The binder covers a mostly helical face of a PadR-family transcription regulator domain from Actinomycetes. Exposed tyrosines, prolines and a glycine offer places for close packing, and a strand region at one edge carries charged side chains.

Target sequence: MRAAILKLLAERPMHGYEMIQEIAERTQDLWKPSPGSVYPTLQLLVDEGLLVATESEGSKKLFELTDEGRVAVEKIETAPWDEITEGADPGQVNIRAAVGQLFGAVRQAAFAANSEQQQRIIDIVNNARREIYQILGESE

Starting binder, an 82-residue minibinder: MDPRIRELLAEMREMLRREGIDEELLDEIMDDIARVLEYEGDDEEIAAEALEDVREYYNLGYLGDVWAEMLEKVREVYRALN

Every structure here is a model, and every effect on binding is a prediction from evaluating that modelled interface, with nothing measured.

Two binder helices make the initial contacts. Helix 2 runs past target S34, G36 and P40, while helix 3 meets target Y17, P35, Y39, K60 and K61. Mutations always refer to the binder, and each step is compared with the parent, the best design so far.

We begin with E40N, and predicted affinity increases. The helix 2 glutamate has no stable contact, whereas asparagine grazes target Y39, P40 and Q43. A shorter, neutral side chain may sit more comfortably at this rim. The mutation is kept.

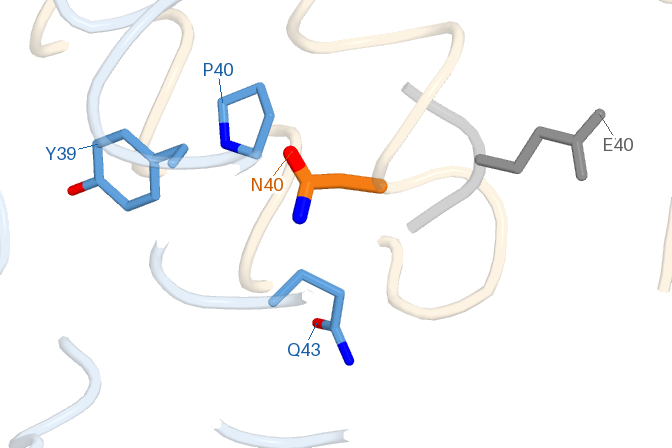
E40N near target Y39, P40 and Q43, with the old side chain gray, the new one orange and target residues blue. In every panel, a dashed line is a polar contact in that particular model; the text follows the consensus of the predictions, so the two can differ.

Next come R35K, E49F and Y57M, which sharply decrease predicted affinity. In the parent, binder R35 and E49 hydrogen-bond to the backbone of target G36 and K61 respectively, and binder Y57 lies against target I20 and K32 through P35. The variant cannot be placed reliably, so its contacts are unknown, and it is dropped.

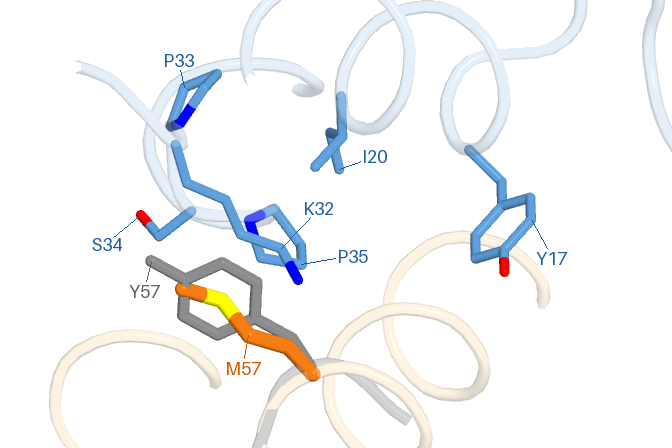
Y57M with target Y17, I20 and K32 through P35.

With D53E, predicted affinity decreases. Both acids, on helix 3, rest against target Y17, P35 and Y39, but only aspartate hydrogen-bonds to Y39. Binder E49 picks up a bond to that tyrosine, while binder I46 and E56 lose packing. The extra methylene probably overshoots a closely fitted site, and aspartate stays.

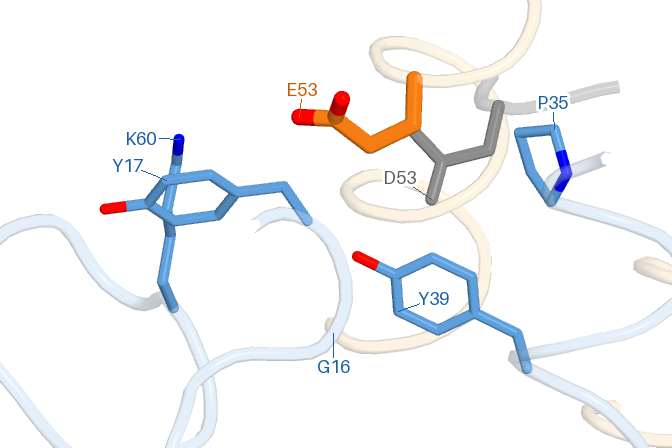
D53E among target Y17, P35, Y39 and K60.

Combining R35L, V36L and E45K brings a large decrease in predicted affinity. Binder L35 cannot make arginine's hydrogen bond to target G36. Binder L36 adds packing, and K45 turns a repulsion with target E55 into a salt bridge. These apparent gains do not rescue the set, which is discarded.

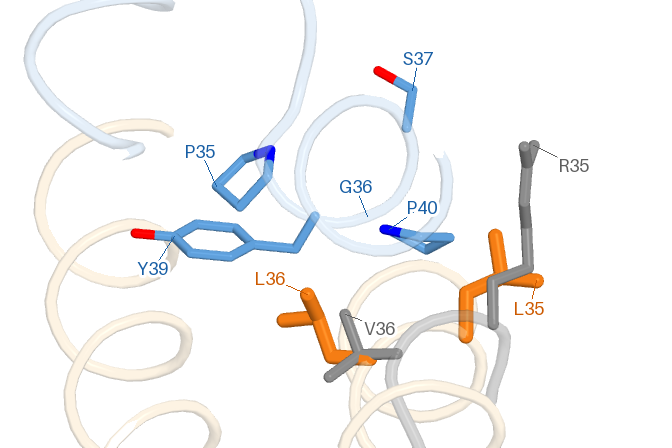
V36L and R35L beside target P35, G36, Y39 and P40.

Predicted affinity also decreases steeply with D32H, D53Y and E56D. The substitutions remove the binder aspartates that hydrogen-bond to target S34, G36 and Y39, and shorten the side chain touching target Y17. No dependable binding pose emerges, so the cause is unresolved and the parent stands.

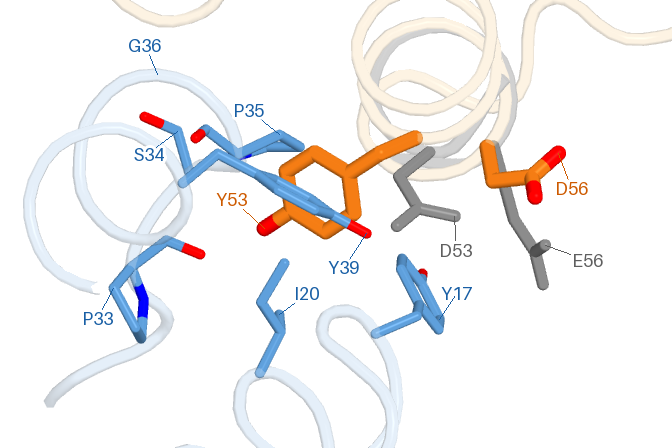
D53Y and E56D laid onto the parent's pose, near target Y17, P35 and Y39.

The pair I29V and K73R increases predicted affinity. Neither position, on helices 2 and 4, holds a contact with the target before or after, so the interface offers no explanation. Both mutations pass into the new parent.

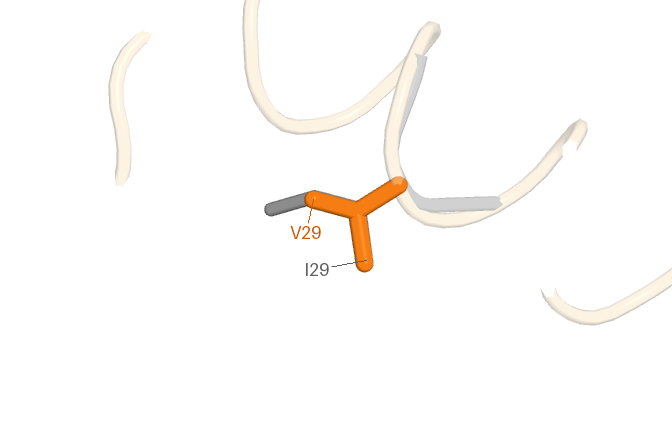
I29V, with the old binder laid onto the new pose and no target residue close enough to draw.

E7R leaves predicted affinity about the same. This helix 1 position stays clear of the target with either charge, and the mutation is not retained.

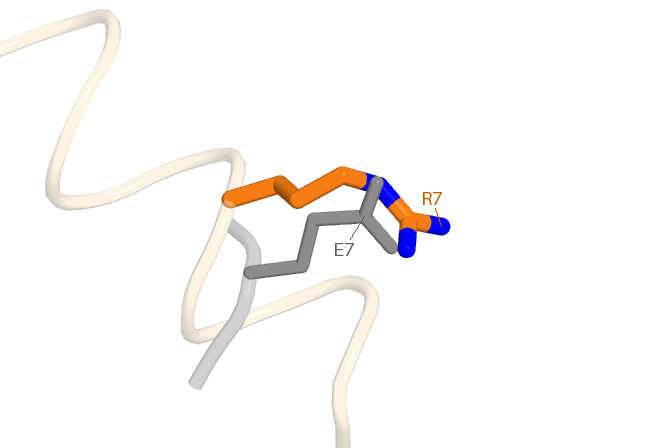
E7R, with no target residue close enough to draw.

When I21V, E38V and E56R enter together, predicted affinity increases. Binder residue 21 gives up a faint touch on target F111, and residue 38 remains out of contact. Binder R56 lies against target Y17 as glutamate did, despite a nearby like charge on target K60. Binder N40 now packs against target Y39 and hydrogen-bonds to its backbone, and binder D32 packs against target G36. Better seating of helix 2 may explain the gain, though no single mutation can be credited. All three are carried forward.

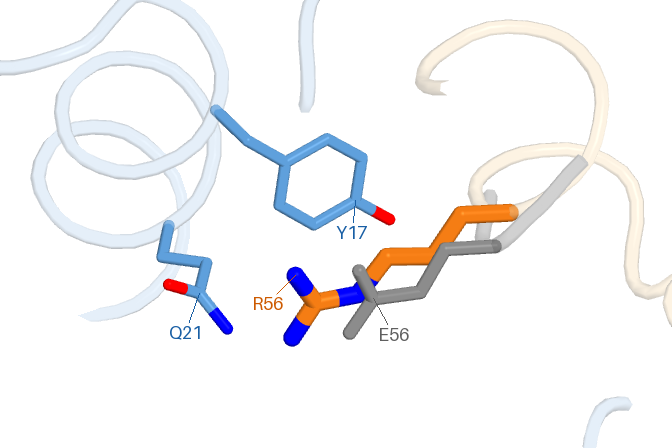
E56R beside target Y17 and Q21.

M1P, V36I and A47V produce no appreciable change in predicted affinity. Binder positions 1 and 47 make no lasting contacts. Isoleucine 36 meets target P35 and G36 more fully than valine, and binder Y39 gains target L44, but binder R35 loses its packing on target G36. The changes may cancel, and the parent is unchanged.

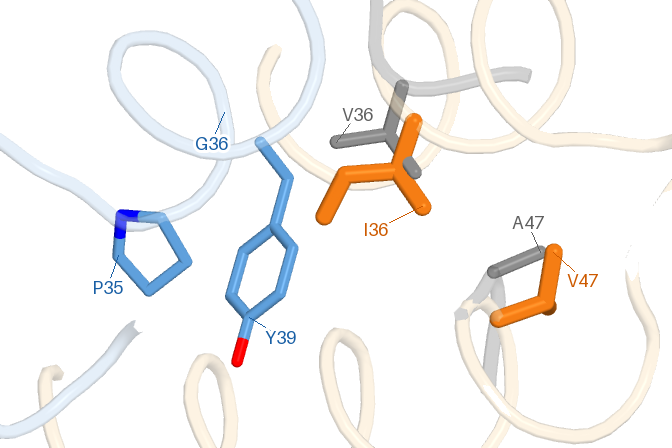
V36I and A47V with target P35, G36 and Y39.

After D22G and I33F, predicted affinity decreases greatly. Neither site contacts the target in either form, yet binder N40 loses its hold on target Y39, and binder E45 its packing on target K61. A more flexible loop or a bulky ring in helix 2 could disturb the binder's own shape. The pair is set aside.

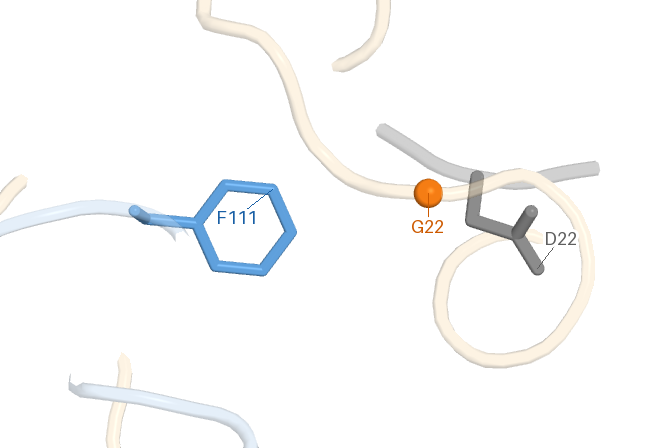
D22G with target F111.

A large decrease in predicted affinity follows D32A, N40F and E49D. Binder A32 cannot hydrogen-bond to target S34 or G36. Binder F40 contacts target Y39 and Q43 but loses the backbone bond, and the shorter D49 keeps its contacts with target K60 and K61 but no longer bonds to target Y39, as the parent's glutamate now does. New contacts elsewhere, including a salt bridge from binder D53 to target K60, apparently cannot compensate. None of the three is kept.

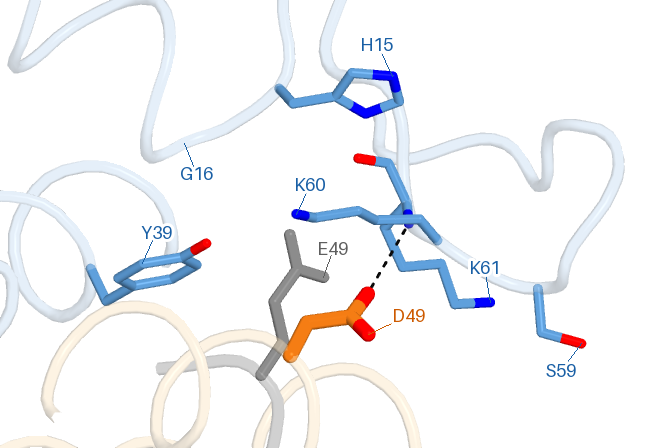
E49D among target Y39, S59, K60 and K61.

D32M, N40V and Y62M also decrease predicted affinity markedly. The first two remove hydrogen-bonding side chains from helix 2, and the third replaces a loop aromatic resting on target F111. The variant's placement is too uncertain to interpret, and it is dropped.

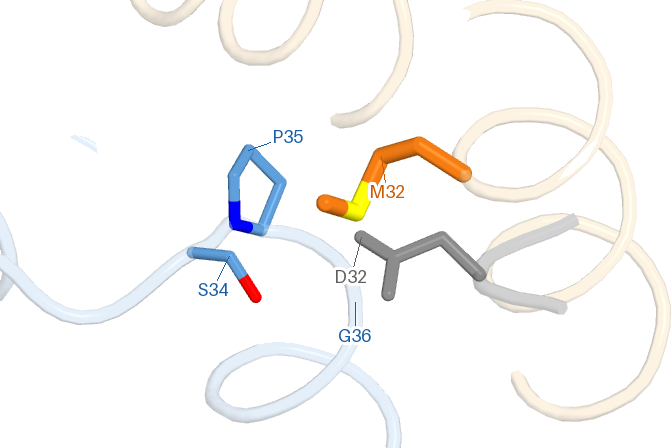
D32M beside target S34, P35 and G36.

With V36M, Y39H and I46V, predicted affinity decreases strongly. Binder M36 reaches target Y39 and binder H39 still touches target P40, but the smaller V46 loses target Y39. Binder N40 and E49 also lose their hydrogen bonds to that residue. A disrupted fit around the target tyrosine is a plausible cause, and the parent remains.

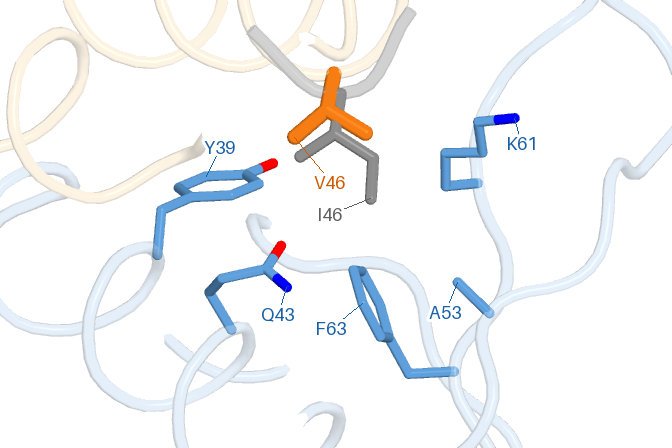
I46V near target Y39, Q43 and K61.

E23Q alone decreases predicted affinity. Neither side chain at this helix 2 position contacts the target, although the hydrogen bond from binder E49 to target Y39 disappears. How that happens is unclear, and glutamate is retained.

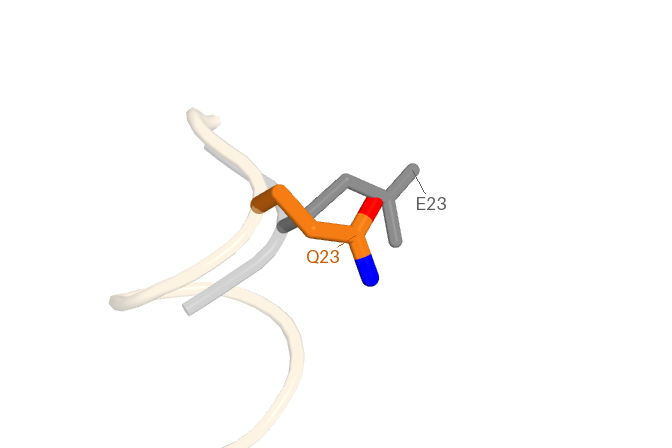
E23Q, with no target residue close enough to draw.

For Y39F with E45Q, predicted affinity decreases. Binder F39 preserves the contact with target P40. Binder Q45 removes the repulsion with target E55 and hydrogen-bonds to the backbone of target S59, but sacrifices the salt bridge to target K61. Binder N40 loses its contacts with target Y39 as well. Either mutation could be responsible, and neither is adopted.

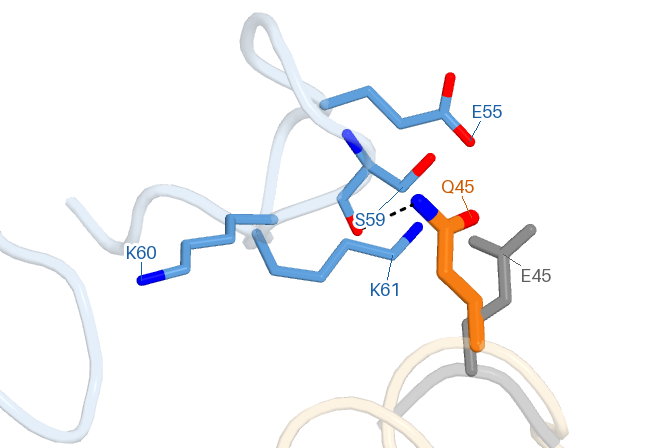
E45Q among target E55, S59, K60 and K61.

Y39Q, E49D and R56S decrease predicted affinity by a wide margin. Binder Q39 still meets target P40, but D49 again misses target Y39, and S56 leaves target Y17 altogether. Binder Y57 also loses target I20. Binder D43 and D53 gain salt bridges to target K61 and K60, which seem a poor exchange for the contacts with the tyrosines. The set is discarded.

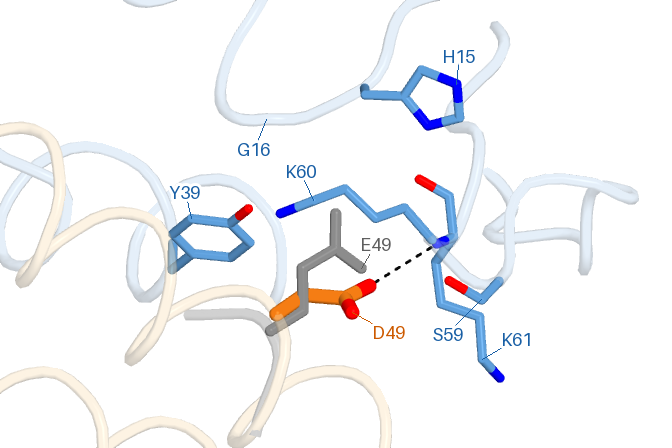
E49D with target Y39, S59, K60 and K61.

V36L, now on its own, decreases predicted affinity. The binder's valine only brushes target P35 and G36, while leucine packs against both and against target Y39. However, binder D32 loses packing on target G36, and binder N40 loses its contacts with target Y39. The longer side chain may wedge helix 2 away from the surface, so valine stays.

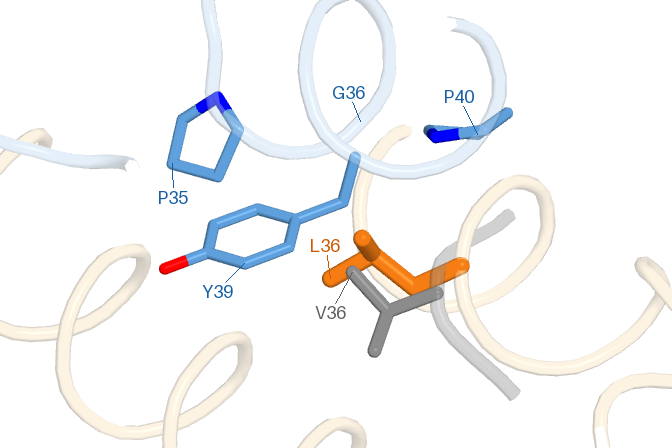
V36L beside target P35, G36, Y39 and P40.

The best design overall carries I21V, I29V, E38V, E40N, E56R and K73R. Its modelled interface is confident, and its predicted affinity is far above that of the start.

Final binder: MDPRIRELLAEMREMLRREGVDEELLDEVMDDIARVLVYNGDDEEIAAEALEDVRRYYNLGYLGDVWAEMLERVREVYRALN

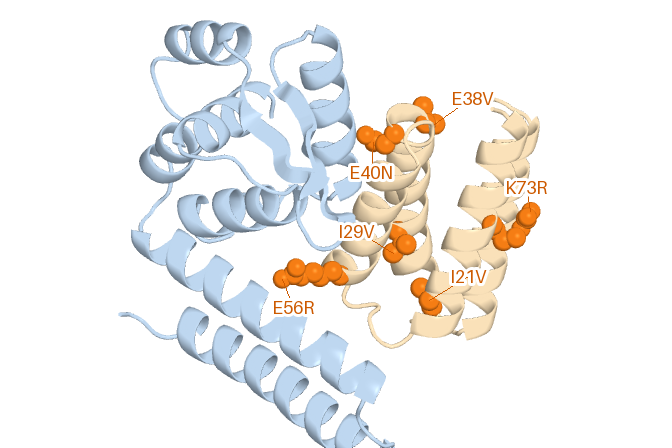
The final complex, with the target pale blue, the binder pale orange and side chains that differ from the start as orange spheres.

For this target, the predictions favor a close fit around its Y39. On the binder, that means a short acid at 53, asparagine at 40, a glutamate long enough to reach from 49, and hydrophobic packing from I46 and A50. Binder D32 supplies hydrogen bonds at target S34 and G36, and binder Y57 lays a ring across target K32 through P35. A long side chain at 56 covers target Y17, an acid at 45 pairs with target K61, and binder Y39 and Y62 meet target P40 and F111. The preferences at 40 and 53 rest on single mutations, while the others are inferred from contacts and grouped changes.

The predictions argue against lengthening binder residue 53, placing leucine at 36, or trading the hydrogen bonds around target Y39 and G36 for extra bulk or salt bridges. They also advise care outside the interface, where even E23Q lowers predicted affinity.